Minibinder design against a Paenibacillus response regulatory domain-containing protein

Target sequence: MAKGMRTAQSVLLVTADAALASYIDSILNKGLGIRIVHVHSFAEARTGFAQGGFSAVLADLPDVSVEELGFWKTEVPVLLLATEEARPAARRAVEEGLALLYMIRDGLSPDTLIGAVMDAVERPGTLW

Starting binder: EERWVPVMVDPDGTVFMADDRGRLRRVEDPAVRAAILEAYERLRAAGFPANSPYARVRARVPQ

Co-folded model of the target and the binder:
Amino acid sequence: MAKGMRTAQSVLLVTADAALASYIDSILNKGLGIRIVHVHSFAEARTGFAQGGFSAVLADLPDVSVEELGFWKTEVPVLLLATEEARPAARRAVEEGLALLYMIRDGLSPDTLIGAVMDAVERPGTLW
Amino acid sequence: EERWVPVMVDPDGTVFMADDRGRLRRVEDPAVRAAILEAYERLRAAGFPANSPYARVRARVPQ
């Protein structure tokens, strides 16, 4: 299977929640070798994203607003992490094309996370 | 005729399916919606944790 035509996959993770970041890093980086660059806010994400080389952005909705998601609209797929309370906003962002998909962060299983990220990074570039 | 397709199934029953560009679009066709819901329910019955709306399902869908 010719997954990951690039030498390495990098994902920009935007969340102020260190425990969530550690959980995601353990699954994606330590488990699959996907490089995780973790930043805490949209301001940091803009700076970090400018370094280039990202296949996707994984954004915690409280730390990136729906209005800010447009920054990546034509650049890379955005995957949202949301609480149940934020589900309506996350769903709306997907309906508007601002995010590829959303996941509920509480109780997020490794299989769901892996499947979503692999779908985002393995898509032909012309599909985003 | 069955294929693996990324979907989102919200708790209120709204169903999204990936289009030919990979973007999740709301499914308006009742037959397609029913096929996705049936496949999604099979995953749940098999013990797949469904605490998020996003899943990849094997379903009979057009195209």

All structures and binding effects here come from computational prediction, with no laboratory measurement.

Round 1. It would seem that L24W with R26K leaves predicted affinity lower. In the parent sequence, strand residue Leu24 rests on the target's Val94 and Leu101, and nearby Arg26 forms a salt bridge with target Glu95. Lysine keeps the charge, so tryptophan's bulk may be the problem, but the variant has no reliable placement to confirm this.

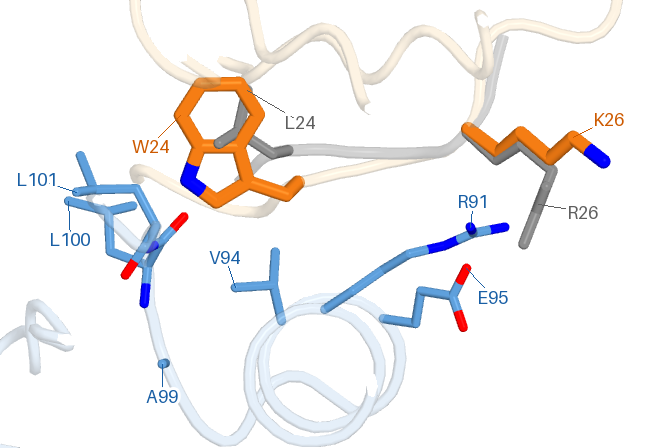
L24W and R26K overlaid on the parent pose near target Val94, Glu95 and Leu101, with old side chains gray, new ones orange and target residues blue. Throughout, dashed lines are the polar contacts of just the one model drawn; the description keeps to bonds found in a majority of the models.

Round 2. The pair L24P and P49G is expected to weaken binding, and the docking becomes uncertain. The binder's loop residue Pro49 has no stable target contact to lose. Proline at 24 removes the leucine lying against target Val94 and Leu101, and may also distort the strand.

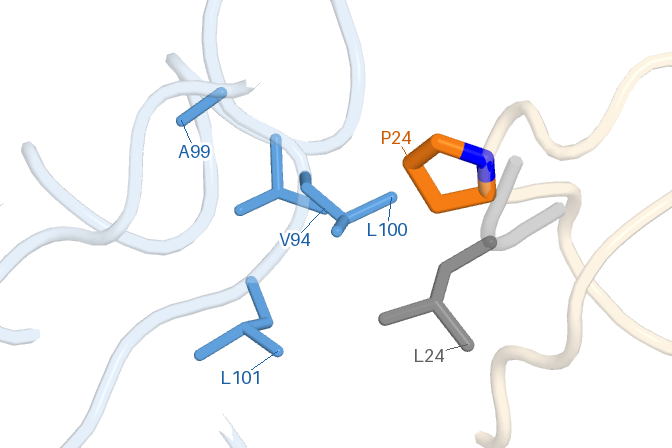
L24P beside target Val94, Leu100 and Leu101.

Round 3. Flagging D10E, R21L and Y54Q: predicted to be looser than the parent sequence. Binder Asp10 pairs with target Arg91 and hydrogen-bonds to Tyr102, while binder Arg21 leans on target Leu127. Binder Tyr54 covers target Leu101 and Ala116 and hydrogen-bonds to Asp119. The new arrangement is unresolved, but a longer acid and a missing ring could each spoil the fit.

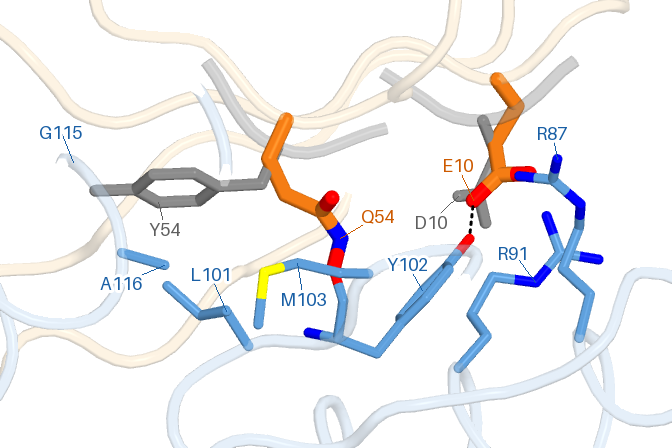
Y54Q and D10E among target Arg91, Leu101, Tyr102 and Ala116.

Round 4. Variant M8L, P11N, P53T; computed affinity falls relative to the parent sequence. Binder Met8 sits on a strand against target Val94, Leu101 and Tyr102, and the loop prolines 11 and 53 meet target Arg87 and Tyr102, respectively. Replacing both prolines may relax those loops, though no dependable complex emerges to show it.

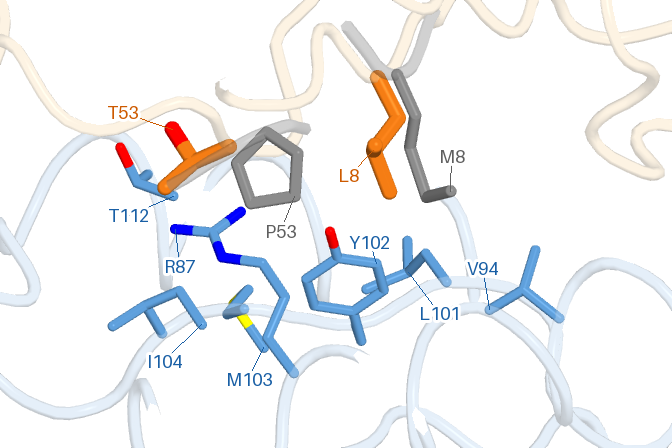
M8L and P53T near target Val94, Leu101 and Tyr102.

Round 5. Given D20L and L24V, the binder is predicted to bind worse. Its loop residue Asp20 only grazes target Leu127. Valine at 24 is shorter than leucine and may not reach target Val94 and Leu101, a guess the unsettled pose cannot test.

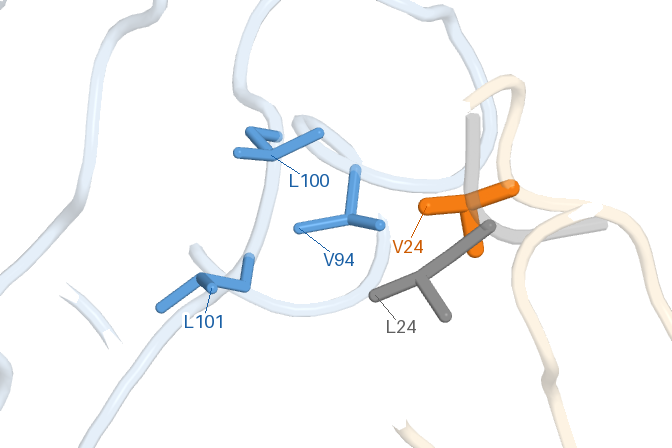
L24V overlaid on the parent pose by target Val94, Leu100 and Leu101.

Round 6. With D12E, R21Y and S52F, the modelled hold on the target loosens and the binder's position is unclear. All three lie in binder loops: Asp12 pairs with target Arg91, Arg21 contacts Leu127, and Ser52 brushes Met103 and Thr112. Phenylalanine may be too large for the serine's place, or glutamate may misplace the charge.

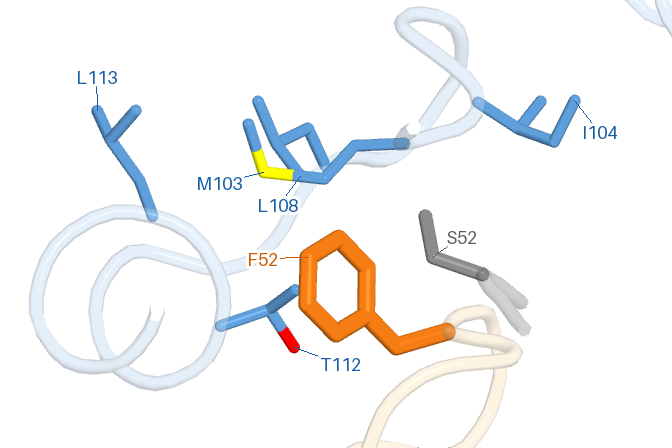
S52F overlaid on the parent pose near target Met103, Ile104 and Thr112.

Round 7. G22F with Y54R appears to leave predicted affinity lower, without a trustworthy pose. Binder Gly22 only skims target Leu100 and Leu127. Arginine at 54 could in principle pair with target Asp119, but it gives up the ring over Leu101 and Ala116, which may matter more.

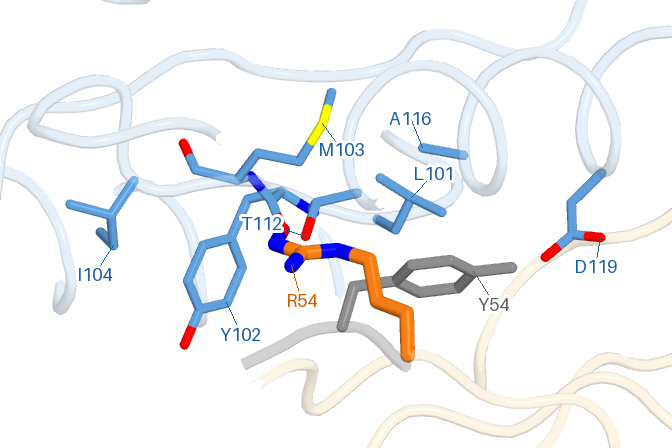
Y54R near target Leu101, Ala116 and Asp119.

Round 8. The combination M8L, L24Y and R56K is expected to improve binding greatly, and becomes the parent sequence. Binder Leu8 centres on target Leu101, and Tyr24 lies across Leu100 and Leu101, where the old leucine met Val94 and Leu101. Binder Lys56 just grazes target Gly115, where arginine had paired with Asp119. Elsewhere, the backbone of binder Asn51 hydrogen-bonds to target Arg87, Pro53 gains Met103, and Tyr54 gains Thr112. Better seating around target Leu101 is a plausible cause, though no single change can take the credit.

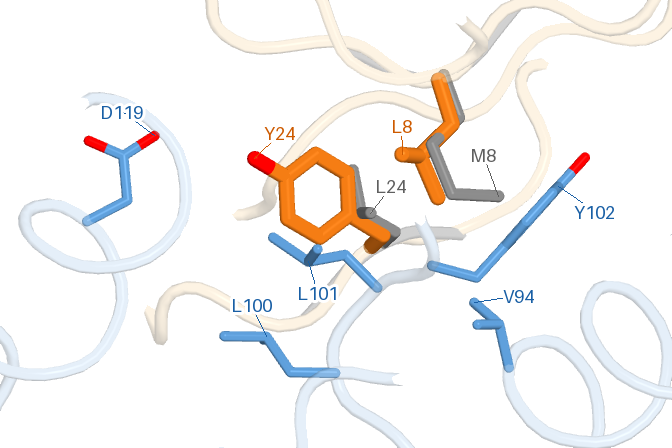
L24Y and M8L around target Val94, Leu100 and Leu101.

Round 9. Flagging N51G and P53G: predicted to be tighter than the parent sequence, and carried forward. In this binder loop, Gly51 keeps the backbone hydrogen bond to target Arg87, while Gly53 gives up most of proline's packing on target Tyr102, Met103 and Ile104. Binder Tyr54 loses target Thr112, but backbone hydrogen bonds now join binder Ser52 to target Ile104 and binder Tyr54 to target Tyr102. The glycines probably let the loop settle along the target's strand.

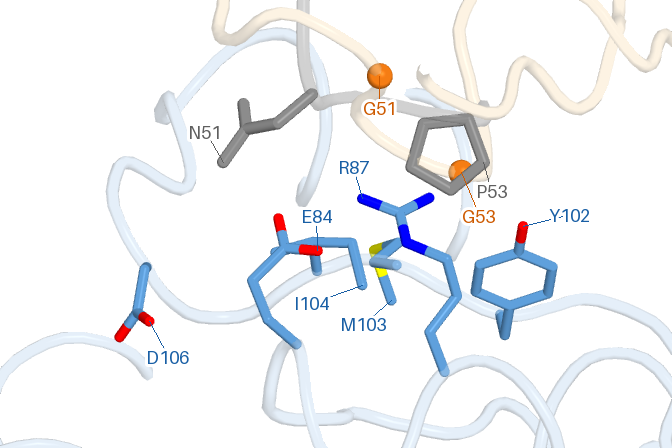
N51G and P53G beside target Arg87, Tyr102 and Ile104.

Round 10. Variant P6R, G53A; computed affinity drops sharply, with no convincing docking. Binder Pro6, on a strand, makes only glancing contact with target Asp119, as Gly53 does with Arg87, Tyr102 and Ile104. Alanine may disturb the new backbone pairing, or arginine may be repelled by target Arg123.

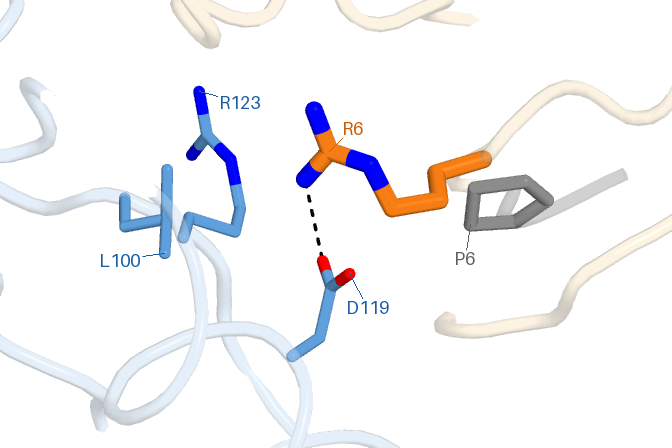
P6R near target Leu100, Asp119 and Arg123.

Round 11. If the binder takes R26E and S52A, it is predicted to bind much worse, and its placement is lost. Binder Arg26 sits near the like-charged target Arg91 but pairs with Glu95, so glutamate would turn that salt bridge into repulsion. Binder Ser52 bonds to target Ile104 through backbone atoms that alanine retains, making the charge reversal the likelier cause.

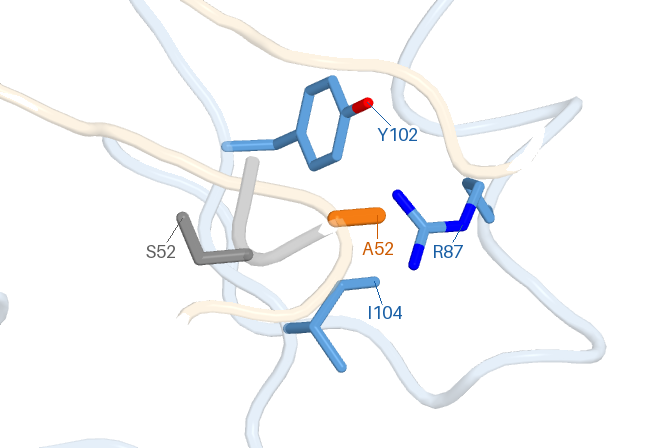
S52A overlaid on the parent pose by target Arg87, Tyr102 and Ile104.

Round 12. With F16N, R21Y and R23N, the modelled hold loosens greatly and no clear pose remains. Binder Arg21 now lacks a lasting contact, and Arg23 only brushes target Glu95, Glu96 and Gly97. Binder Phe16, on a strand, lies against target Arg91 and Glu95, and a small polar asparagine probably cannot replace that broad surface.

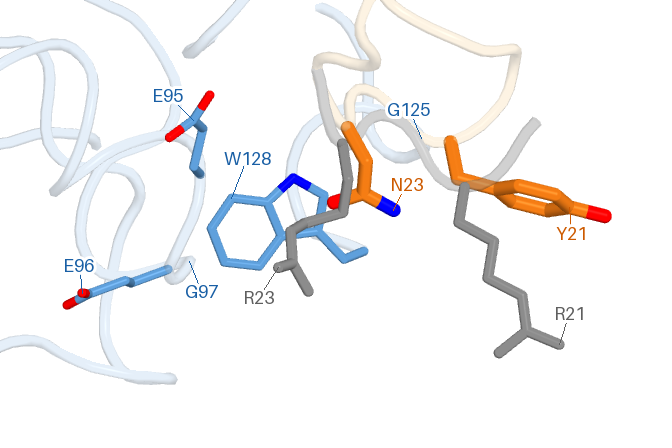
R23N and R21Y overlaid on the parent pose near target Glu95, Glu96 and Trp128.

Round 13. L8W with Y54W would seem to leave predicted affinity far lower. In this parent, binder Leu8 fits against target Val94, Leu101 and Tyr102. Binder Tyr54 covers target Leu101, Gly115 and Ala116, with its hydroxyl bonding to Asp119 and the Gly115 backbone. The variant cannot be placed reliably, perhaps because the tryptophans overfill the space around Leu101.

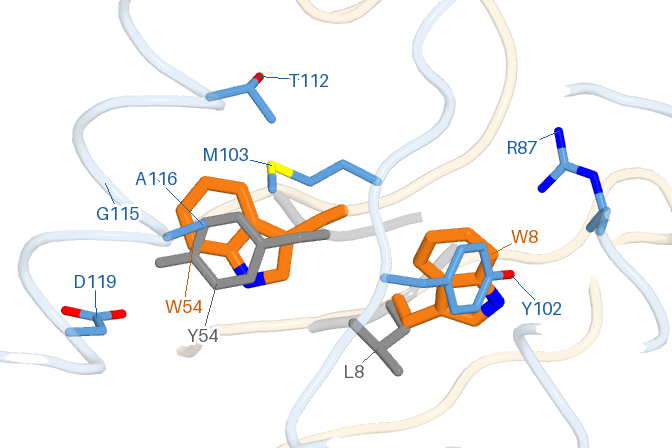
Y54W and L8W overlaid on the parent pose among target Tyr102, Gly115, Ala116 and Asp119.

Round 14. The pair L8V and R21Q is expected to weaken binding severely, leaving the pose in doubt. Binder Arg21 has no regular target partner, so suspicion falls on valine, which may be too short to reach target Val94, Leu101 and Tyr102 as leucine does.

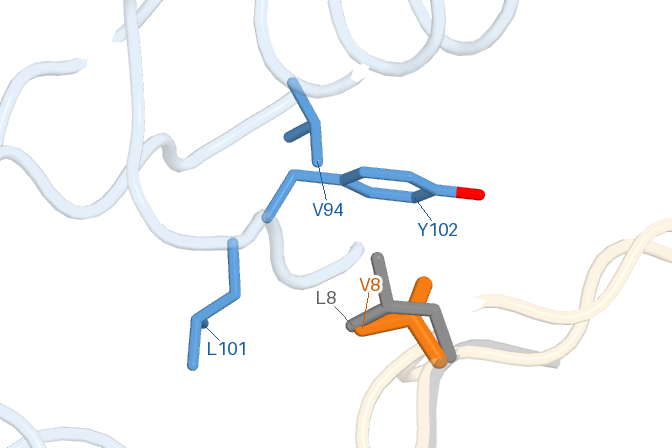
L8V facing target Val94, Leu101 and Tyr102.

Round 15. Flagging P6L and R23E: predicted to be far looser than the parent sequence, with an indeterminate pose. Both original binder residues touch the target only lightly, so lost contacts do not explain this. Glutamate at 23 may be repelled by target Glu95 and Glu96.

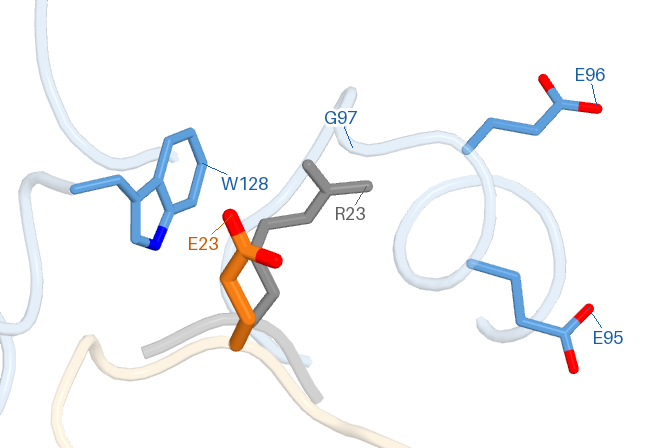
R23E overlaid on the parent pose near target Glu95, Glu96 and Gly97.

Round 16. Variant R21Q, Y54F; computed affinity rises, and both changes are kept. Binder Gln21, like the arginine, makes no persistent contact. Binder Phe54 loses the hydroxyl's hydrogen bonds but keeps its backbone pairing with target Tyr102 and rests on Leu101, Gly115, Ala116 and Asp119. Target Asp119 loses a salt bridge that binder Lys56 makes in this parent and gains a hydrogen bond from binder Tyr24. The ring thus seems to matter more than the hydroxyl at 54. The tolerance of R21Q here also points to L8V as the trouble in round 14.

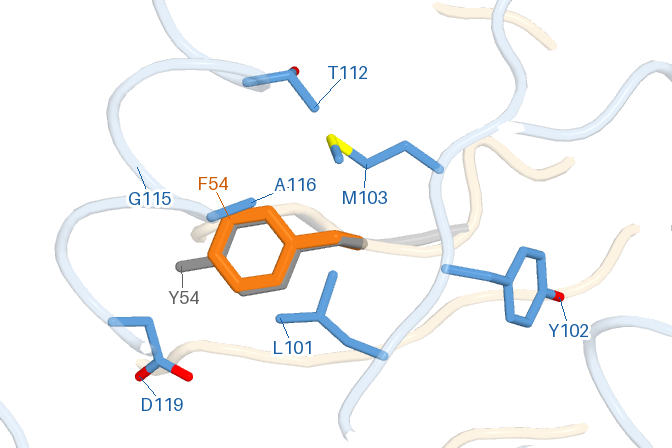
Y54F among target Leu101, Tyr102, Gly115, Ala116 and Asp119.

The best design comes from round 16 and carries M8L, R21Q, L24Y, N51G, P53G, Y54F and R56K. It has a confidently modelled interface and is predicted to bind far better than the starting binder.

Final binder: EERWVPVLVDPDGTVFMADDQGRYRRVEDPAVRAAILEAYERLRAAGFPAGSGFAKVRARVPQ

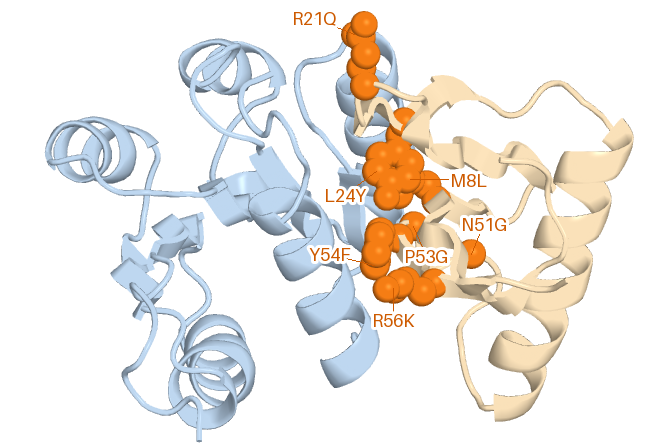
The final complex, with the target pale blue, the binder pale orange and side chains that differ from the start as orange spheres.

The predictions favor a closely fitted hydrophobic cluster around target Leu101: leucine at binder position 8, phenylalanine at 54, and tyrosine at 24, which also hydrogen-bonds to target Asp119 and Arg123. They favor glycines at binder 51 and 53, with the backbone at 52 and 54 pairing along target Ile104 and Tyr102. On the target's charged helix, the preferred arrangement has binder Asp10 pairing with Arg87 and Arg91, Asp12 and Thr14 engaging Arg91, Phe16 covering Arg91 and Glu95, and Arg26 pairing with Glu95.

Since the changes come in groups, the cautions are inferences. The predictions disfavor tryptophan at binder positions 8, 24 and 54, valine at 8 or 24, proline at 24, polar replacements for the rings at 16 and 54, added bulk at 52 and 53, and acids at 23 or 26 facing the target's glutamates.